Student: The target is the forespore capture DNA-binding protein RefZ from Bacillaceae.

Target sequence: MSQKTKEKVANAAVHLFYLKGFHGTSVRDIASSAKVNVSMISYYFKNKQGLLEHLIIDYYETYLQELEHTQAEFDTTDNPKDQMNQLIDVIIHYKYEHHQFTSFIQRELSKDNVLVRELLVTYLAKEKFILEEVFLRLFTSSSRSTIEKEMLFFQLYGLLHIPFNMSYEWKNVVGMNRSTDVYIDTYKRSIKQWLETLMVSEKDT

Starting minibinder: GKKKIRINFIDRYKISDDSQMYLLQFVPEDGDPDDIRYKVTVISDGHVKRYKLKAKTLDEALAEAERFAEKLRRQ

Predicted structure:
């Protein structure tokens, strides 16, 4: 299957899964939307489940490569604040760039699919490892307990996901006006400012 | 127990340009070391296979994972 054809199938599947859910989407729906033969999808992906697994793998392998690349640009003597700020930028940008699939994963995939759950567990464990390593270095000299640091990390992790879990109704309530680039840039800055406040507050106490 | 398990990423092994293997540690909430388990997830060209390792310790798991990765690379 050519790269162009794979992209058409992937885009159609992501869009339909987002709109109709995994169970509400057929392989025939995807083939029609992508303007490809159903047999091509069946041959390369076997079924809807196999296609979903390919989409999850492509999404997370690309995502984690971006995070690893960010990590490789820093060494252990660099300021971990700058490293974390760049990770926040990369994470939010990637998740926003792929927001339909990000939202689909967050909302629907964890429930009933054992193989998908184990893929997600694998990739989320690595995401956590990368983020937590840098996060803990921000607080190396902190007087906070281990449990307190774990709670702050959980809060950071939640903040990185909140924009992609919102329904469009909730976005209207919070004043998101359809120009999401400015909104996302402001949100990235707010996370960074929140982290800075935590570091300053610890120094004052 | 309770089925509450913490899952830790341990390492990643490149098998080929299109294939990766991930080593994960499954630690039960109660902390019983006899219940710690290790699994590998092999991801290649859109296929996923999982294998439970025989290892009971981290050192054993790293050694077993390395041997498993070498076996996959020869295929």
């Amino acid at each position: 299957m050519s790269q162009k054809t794979k992209e058409k199938v992937a885009n159609a599947a992501v869009h339909l899964f987002y709109l109709k859910g995994f169970h509400g989407t057929s392989v025939r729906d995807i083939a029609s939307s992508a303007k490809v033969n159903v047999s091509m999808i069946s041959y390369y992906f076997k079924n809807k489940q196999g296609l979903l697994e390919h989409l999850i793998i492509d999404y997370y392998e690309t995502y984690l490569q971006e995070l690893e690349h960010t990590q490789a640009e820093f060494d252990t003597t660099d300021n971990p604040k700058d490293q974390m700020n760049q990770l926040i930028d990369v994470i939010i940008h990637y998740k926003y760039e792929h927001h339909q699939f990000t939202s689909f994963i967050q909302r629907e995939l964890s429930k009933d699919n054992v193989l998908v759950r184990e893929l997600l567990v694998t990739y989320l464990a690595k995401e956590k490892f990368i983020l937590e390593e840098v996060f803990l270095r921000l607080f190396t000299s902190s007087s906070r307990s281990t449990i307190e640091k774990e709670m702050l990390f959980f809060q950071l992790y939640g903040l990185l996901h909140i924009p992609f879990n919102m329904s469009y109704e909730w976005k209207n309530v919070v004043g998101m006006n359809r120009s999401t680039d400015v909104y996302i840039d402001t949100y990235k800055r707010s996370i960074k400012q929140w982290l800075e406040t935590l570091m300053v507050s610890e120094k004052d106490t | 127990g309770k089925k509450k398990i913490r899952i830790n990423f341990i390492d990643r092994y490149k098998i080929s340009d299109d294939s990766q293997m991930y080593l994960l540690q499954f630690v039960p909430e109660d902390g019983d070391p006899d219940d710690i388990r290790y699994k590998v997830t092999v991801i290649s060209d859109g296929h996923v296979k999982r294998y439970k390792l025989k290892a009971k310790t981290l050192d054993e798991a790293l050694a077993e994972a390395e041997r498993f990765a070498e076996k996959l690379r020869r295929q």

All structures and outcomes here are computed predictions, not measurements.

What is the expected effect of changing the binder's tyrosine 22 to glutamate and isoleucine 43 to glycine?

Tutor: Binding is expected to diminish greatly. In the starting design, our reference, Tyr22 hydrogen-bonds to target Glu61 and lies against Thr122, Tyr123 and Lys126, while Ile43 meets target Ile57, Leu119 and Tyr123. The variant has no reliable pose, plausibly because so much nonpolar surface is gone.

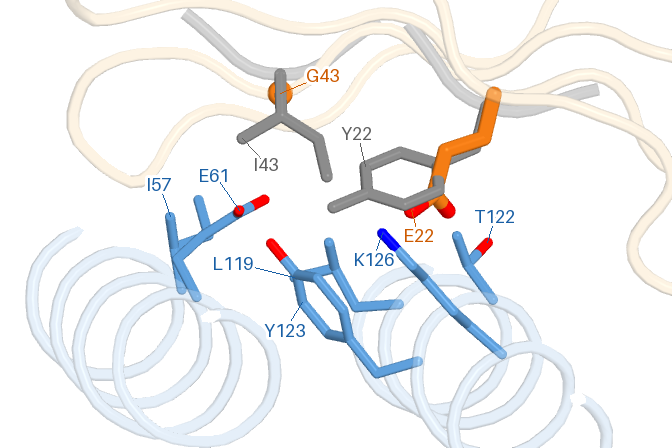
Tyrosine 22 to glutamate and isoleucine 43 to glycine near target Glu61 and Tyr123, with old side chains gray, new ones orange and target residues blue. Throughout, dashed lines are the polar contacts of just the one model drawn; some don't hold up in repeat predictions, and the text doesn't count them.

Student: Are phenylalanine 9 to asparagine and lysine 39 to glutamate worth making?

Tutor: Probably not; binding is predicted to fall. Phe9 rests on target Ala125, Lys126 and Phe129, whereas Lys39 has no steady partner. Losing the ring is a likely cause, but the new pose is uncertain and the charge reversal may contribute.

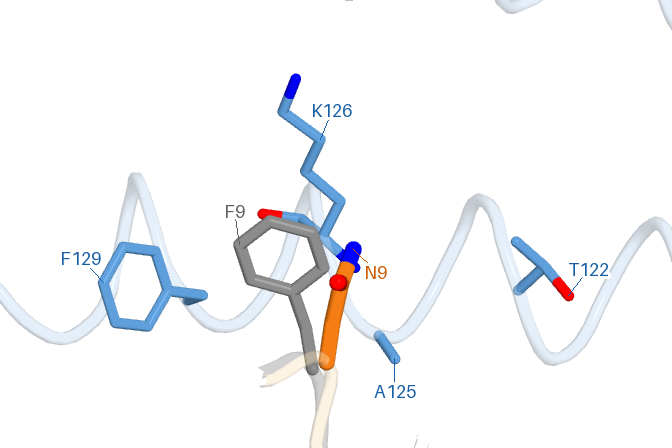
Phenylalanine 9 to asparagine beside target Ala125, Lys126 and Phe129.

Student: Tighter or looser after leucine 24 to glutamine and isoleucine 43 to valine?

Tutor: Looser, by prediction, with no dependable pose. Leu24, which touches target Thr122, turns polar, and position 43 loses a carbon. Either could weaken the packing.

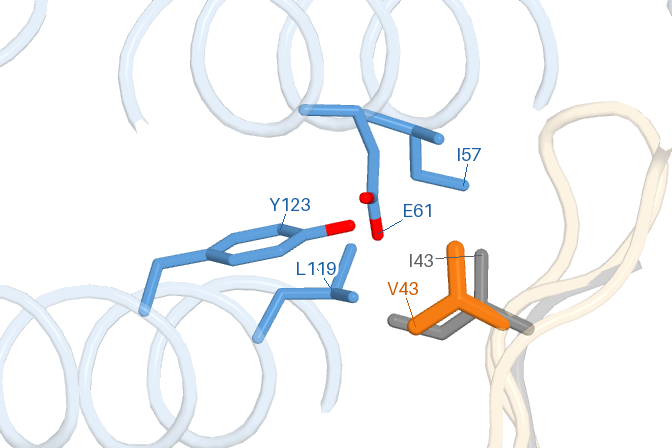
Isoleucine 43 to valine near target Ile57, Leu119 and Tyr123.

Student: Imagine glutamine 20 to leucine with tyrosine 22 to phenylalanine. How would affinity compare?

Tutor: Predicted affinity is comparable. Leu20 finds no lasting contact, and Phe22 keeps only target Thr122. The binder shifts, bringing its Ile5 and Ile7 to target Arg117, which may offset the losses.

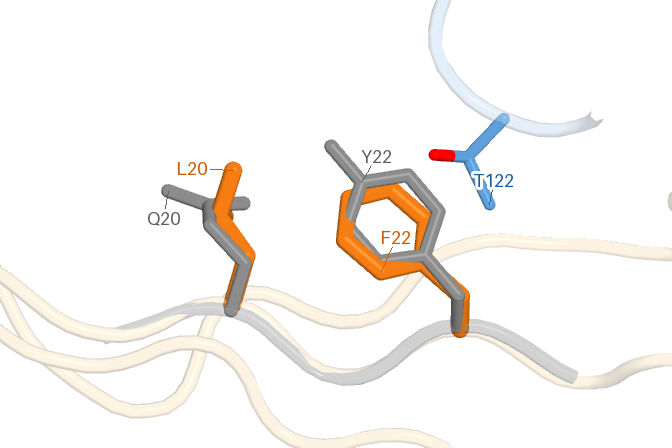
Glutamine 20 to leucine and tyrosine 22 to phenylalanine, with target Thr122.

Student: What should lysine 3 to glutamate and asparagine 8 to lysine do?

Tutor: Essentially no effect is expected. Lys3 has no steady contact, Asn8 only grazes target Ala125, and neither replacement engages the target.

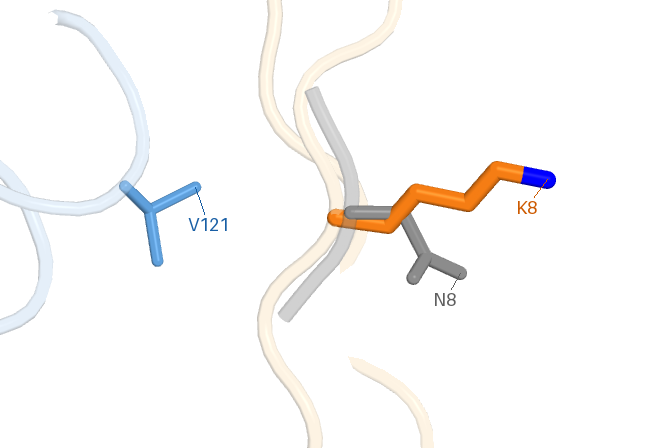
Asparagine 8 to lysine, with target Val121.

Student: Is isoleucine 43 to alanine worthwhile alone?

Tutor: Probably not; weaker binding is predicted, and the pose becomes uncertain. Alanine is presumably too short to cover the hydrophobic patch at target Ile57, Leu119 and Tyr123.

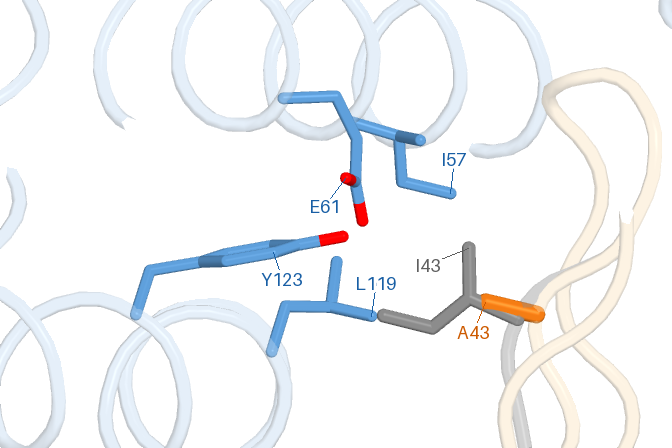
Isoleucine 43 to alanine near target Ile57, Leu119 and Tyr123.

Student: Tighter or looser with lysine 39 to methionine?

Tutor: Neither, really, in the prediction. Neither side chain makes a consistent target contact here.

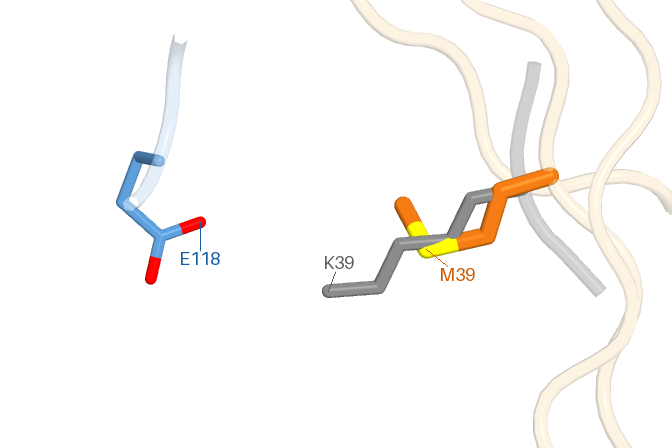
Lysine 39 to methionine, with target Glu118.

Student: Suppose we change phenylalanine 9 to glutamate and arginine 50 to asparagine. How does affinity compare?

Tutor: It is predicted to be far lower, with no trustworthy pose. The substitutions remove both the Phe9 ring and the charge that lets Arg50 form a salt bridge with target Glu118. Their costs cannot be separated.

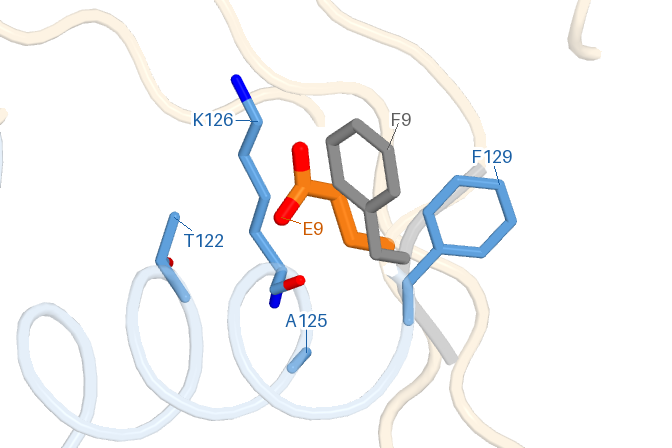
Phenylalanine 9 to glutamate beside target Ala125, Lys126 and Phe129.

Student: What is expected from glutamine 20 to glutamate and glycine 46 to asparagine?

Tutor: Enhanced binding is expected, and this becomes the reference. Gly46 only brushes target His54 and Ile57; Asn46 gives that loop a side chain that reaches target Glu61. Position 20 trades a faint contact with target Glu61 for one with Lys126. The pose shifts too: binder Ile5 gains a backbone hydrogen bond to target Arg117, and Ile7 meets target Arg117 and Glu118, while Tyr22 loses its hydrogen bond. Neither substitution can take sole credit.

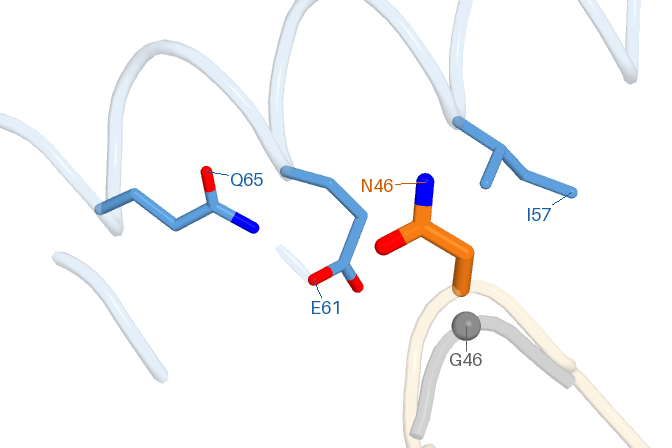
Glycine 46 to asparagine near target Ile57, Glu61 and Gln65.

Student: Would arginine 12 to lysine with isoleucine 43 to tryptophan be worth it?

Tutor: Probably not; binding is predicted to fall sharply. In the reference, Arg12 leans on target Phe129, and Ile43 on target Thr122 and Tyr123. The variant cannot be placed reliably. Tryptophan may be too bulky, although the lysine could also matter.

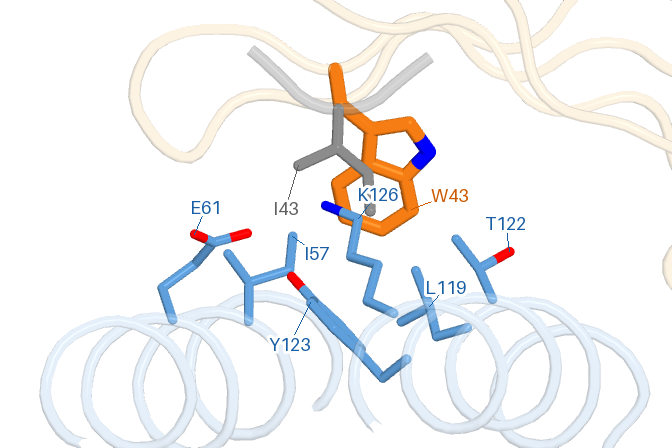
Isoleucine 43 to tryptophan among target Ile57, Thr122 and Tyr123.

Student: Tighter or looser after isoleucine 5 to methionine, leucine 24 to valine, threonine 41 to isoleucine and arginine 50 to lysine?

Tutor: Much looser, as modelled, with no clear pose. Arg50 bridges target Glu53 and Glu118 and hydrogen-bonds to the Leu115 backbone, a network that lysine's single amino group may not sustain. But the other three residues also contact the target, at Arg117, Glu118 and Thr122, so the cause stays open.

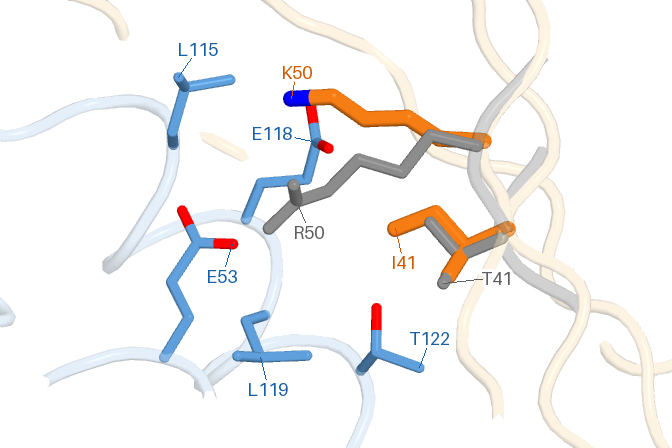
Arginine 50 to lysine and threonine 41 to isoleucine near target Glu53, Glu118 and Thr122.

Student: Picture only phenylalanine 9 to tyrosine. How does that compare?

Tutor: Computed affinity is roughly unchanged, so Phe9 stays. Tyrosine keeps target Ala125 but loses Phe129. Gains elsewhere, including a hydrogen bond from binder Tyr22 to target Lys126, may compensate.

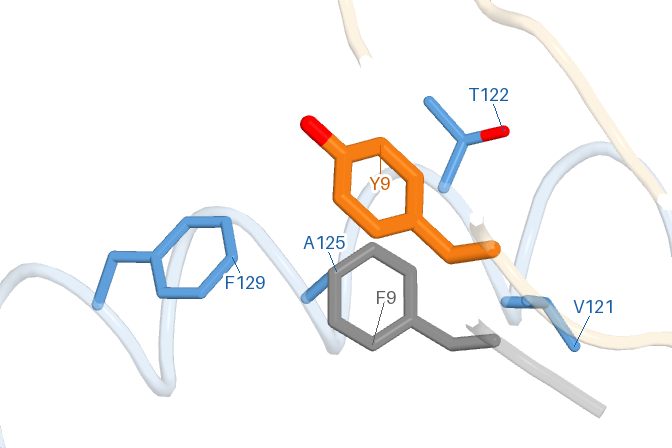
Phenylalanine 9 to tyrosine beside target Ala125 and Phe129.

Student: What effect should threonine 41 to leucine have?

Tutor: It is expected to enhance binding, and it joins the reference. Thr41 sits against target Thr122, whereas Leu41 lies against Glu118, perhaps covering the nonpolar stem of that glutamate. Binder Tyr22 and Asn46 also gain hydrogen bonds to target Lys126 and Asp58, respectively. The Tyr22 bond appears in the previous trial without benefit, so it is unlikely to be the whole explanation.

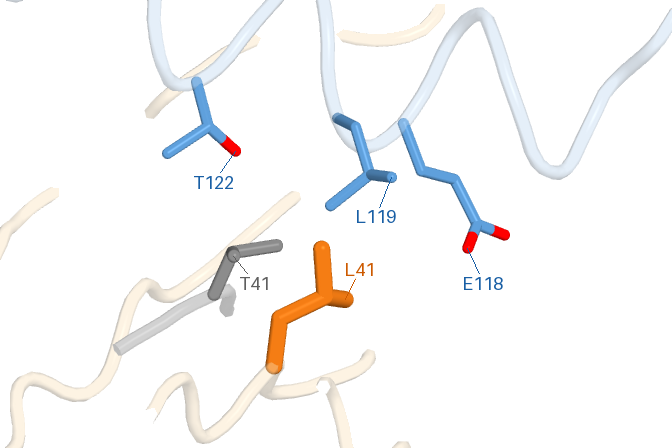
Threonine 41 to leucine near target Glu118, Leu119 and Thr122.

Student: Is it worth combining isoleucine 7 to proline, asparagine 8 to tyrosine, asparagine 46 to glycine and histidine 47 to lysine?

Tutor: Probably not; a drop in binding is predicted. Gly46 keeps a backbone hydrogen bond to target His54 but loses asparagine's contacts with Ile57 and Asp58. Pro7 still meets target Arg117 and Val121, yet binder Ile5 loses its backbone bond, possibly because proline distorts the strand. Binder positions 8 and 47 remain peripheral.

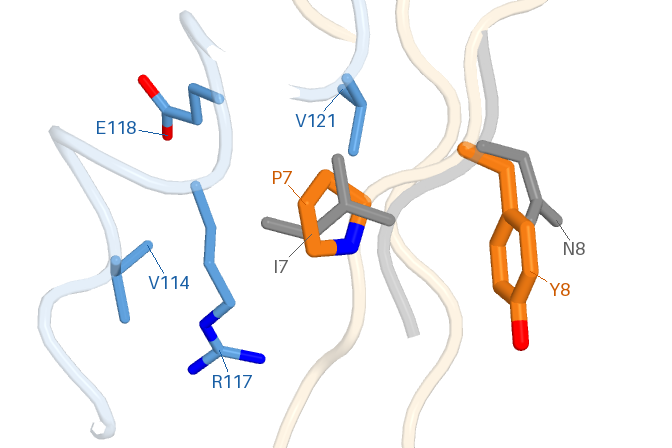
Isoleucine 7 to proline and asparagine 8 to tyrosine, with target Arg117 and Val121.

Student: Tighter or looser with isoleucine 5 to glutamate, arginine 6 to tyrosine, tyrosine 22 to arginine and valine 48 to lysine?

Tutor: Far looser is the prediction, and no convincing pose emerges. Arg22 would put positive charge near target Lys126, and Lys48 would put it where valine contacts target Ile57 and Leu119. Both are plausible penalties, but this trial isolates none of the four substitutions.

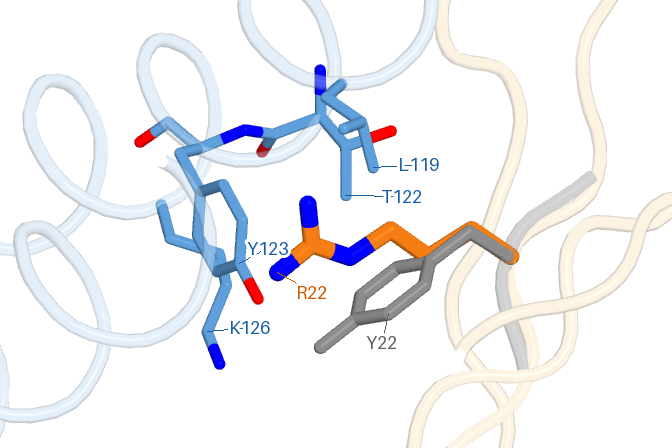
Tyrosine 22 to arginine near target Thr122 and Lys126.

Student: Imagine leucine 24 to methionine plus asparagine 46 to aspartate. Where would affinity stand?

Tutor: Far below the reference in predicted affinity, with the pose unresolved. Asn46 hydrogen-bonds to target Asp58; aspartate lacks the amide donor and would bring two negative charges together. Methionine might also disturb the fit of position 24 against target Glu118.

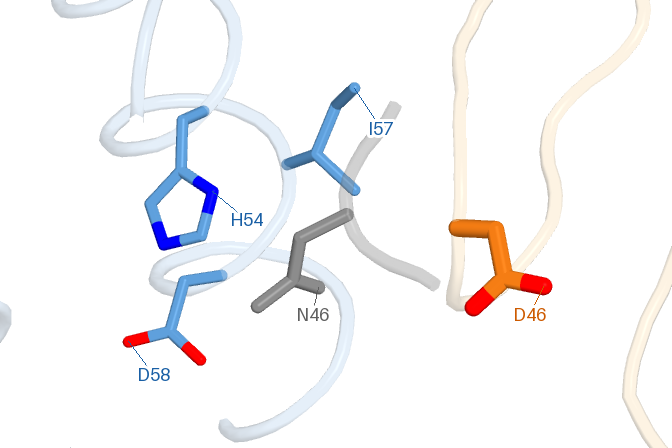
Asparagine 46 to aspartate beside target His54, Ile57 and Asp58.

Student: What is expected of lysine 4 to arginine, isoleucine 5 to valine, arginine 12 to glutamate and phenylalanine 26 to histidine?

Tutor: Stronger binding is expected, and all four enter the reference. Glu12 turns a like-charge encounter with target Lys126 into a salt bridge. His26 keeps a ring against target Glu118 and adds a hydrogen bond. Val5 preserves the backbone bond to target Arg117, while Arg4 only skims target Asp112. The new polar pairings could explain the gain, though neither is tested alone.

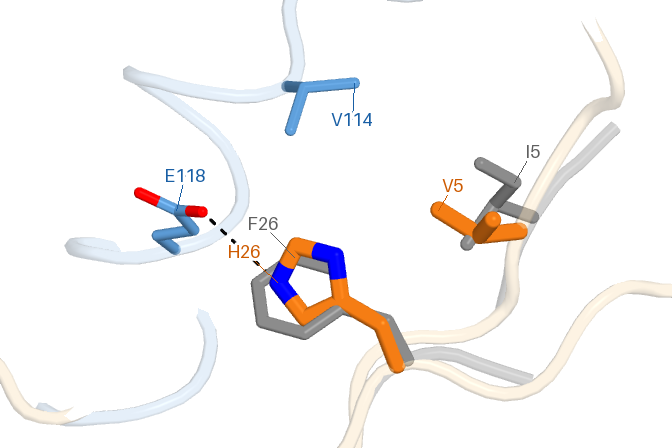
Phenylalanine 26 to histidine and isoleucine 5 to valine near target Val114 and Glu118.

Student: Is isoleucine 7 to aspartate worth making?

Tutor: Probably not; a large loss of binding is predicted. Ile7 nestles against target Arg117, Glu118 and Val121. Aspartate keeps only the Val121 packing and sets a negative charge near Glu118. Binder Val5 and His26 lose their hydrogen bonds, suggesting that repulsion unsettles the neighbouring contacts.

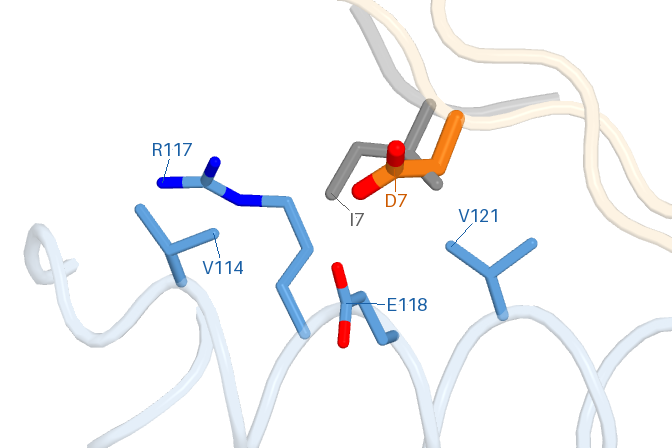
Isoleucine 7 to aspartate beside target Arg117, Glu118 and Val121.

Student: Which design comes out best overall?

Tutor: The one carrying Arg4, Val5, Glu12, Glu20, His26, Leu41 and Asn46. It is predicted to bind far better than the start, with a confidently modelled interface.

Final sequence: GKKRVRINFIDEYKISDDSEMYLLQHVPEDGDPDDIRYKVLVISDNHVKRYKLKAKTLDEALAEAERFAEKLRRQ

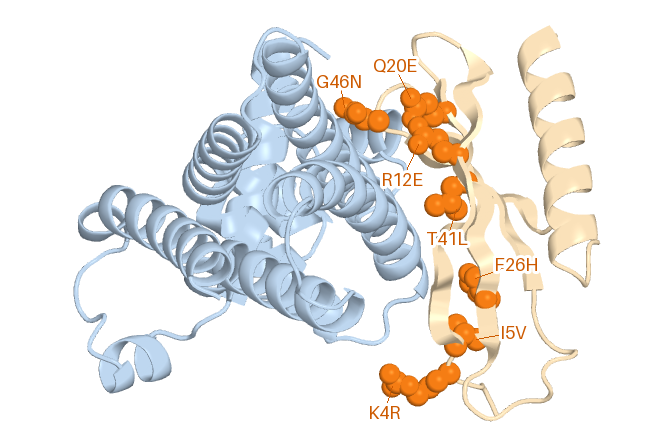
The final complex, with the target pale blue, the binder pale orange and side chains that differ from the start as orange spheres.

Student: What does this target want from a binder?

Tutor: The predictions favor a sheet that lays nonpolar side chains across the target's helices: Ile7 at target Val121, Leu24 and Leu41 along target Glu118, and Ile43 and Val48 at target Ile57. Aromatic rings at binder positions 9 and 22 cover the area around target Thr122.

They also favor complementary polar partners. Target Glu118 pairs with binder His26, Lys39 and Arg50, and that arginine also reaches target Glu53. Target Lys126 pairs with binder Glu12, Glu20 and Tyr22. A neutral amide at binder position 46 suits target Asp58, and position 5 makes a backbone hydrogen bond to target Arg117.

The clearest things to avoid in the binder are aspartate at 7 and alanine at 43. With less certainty, because they come from combined substitutions, the predictions also disfavor aspartate at 46, tryptophan at 43, proline at 7, charges at 9, 22 or 48, and replacing Arg50.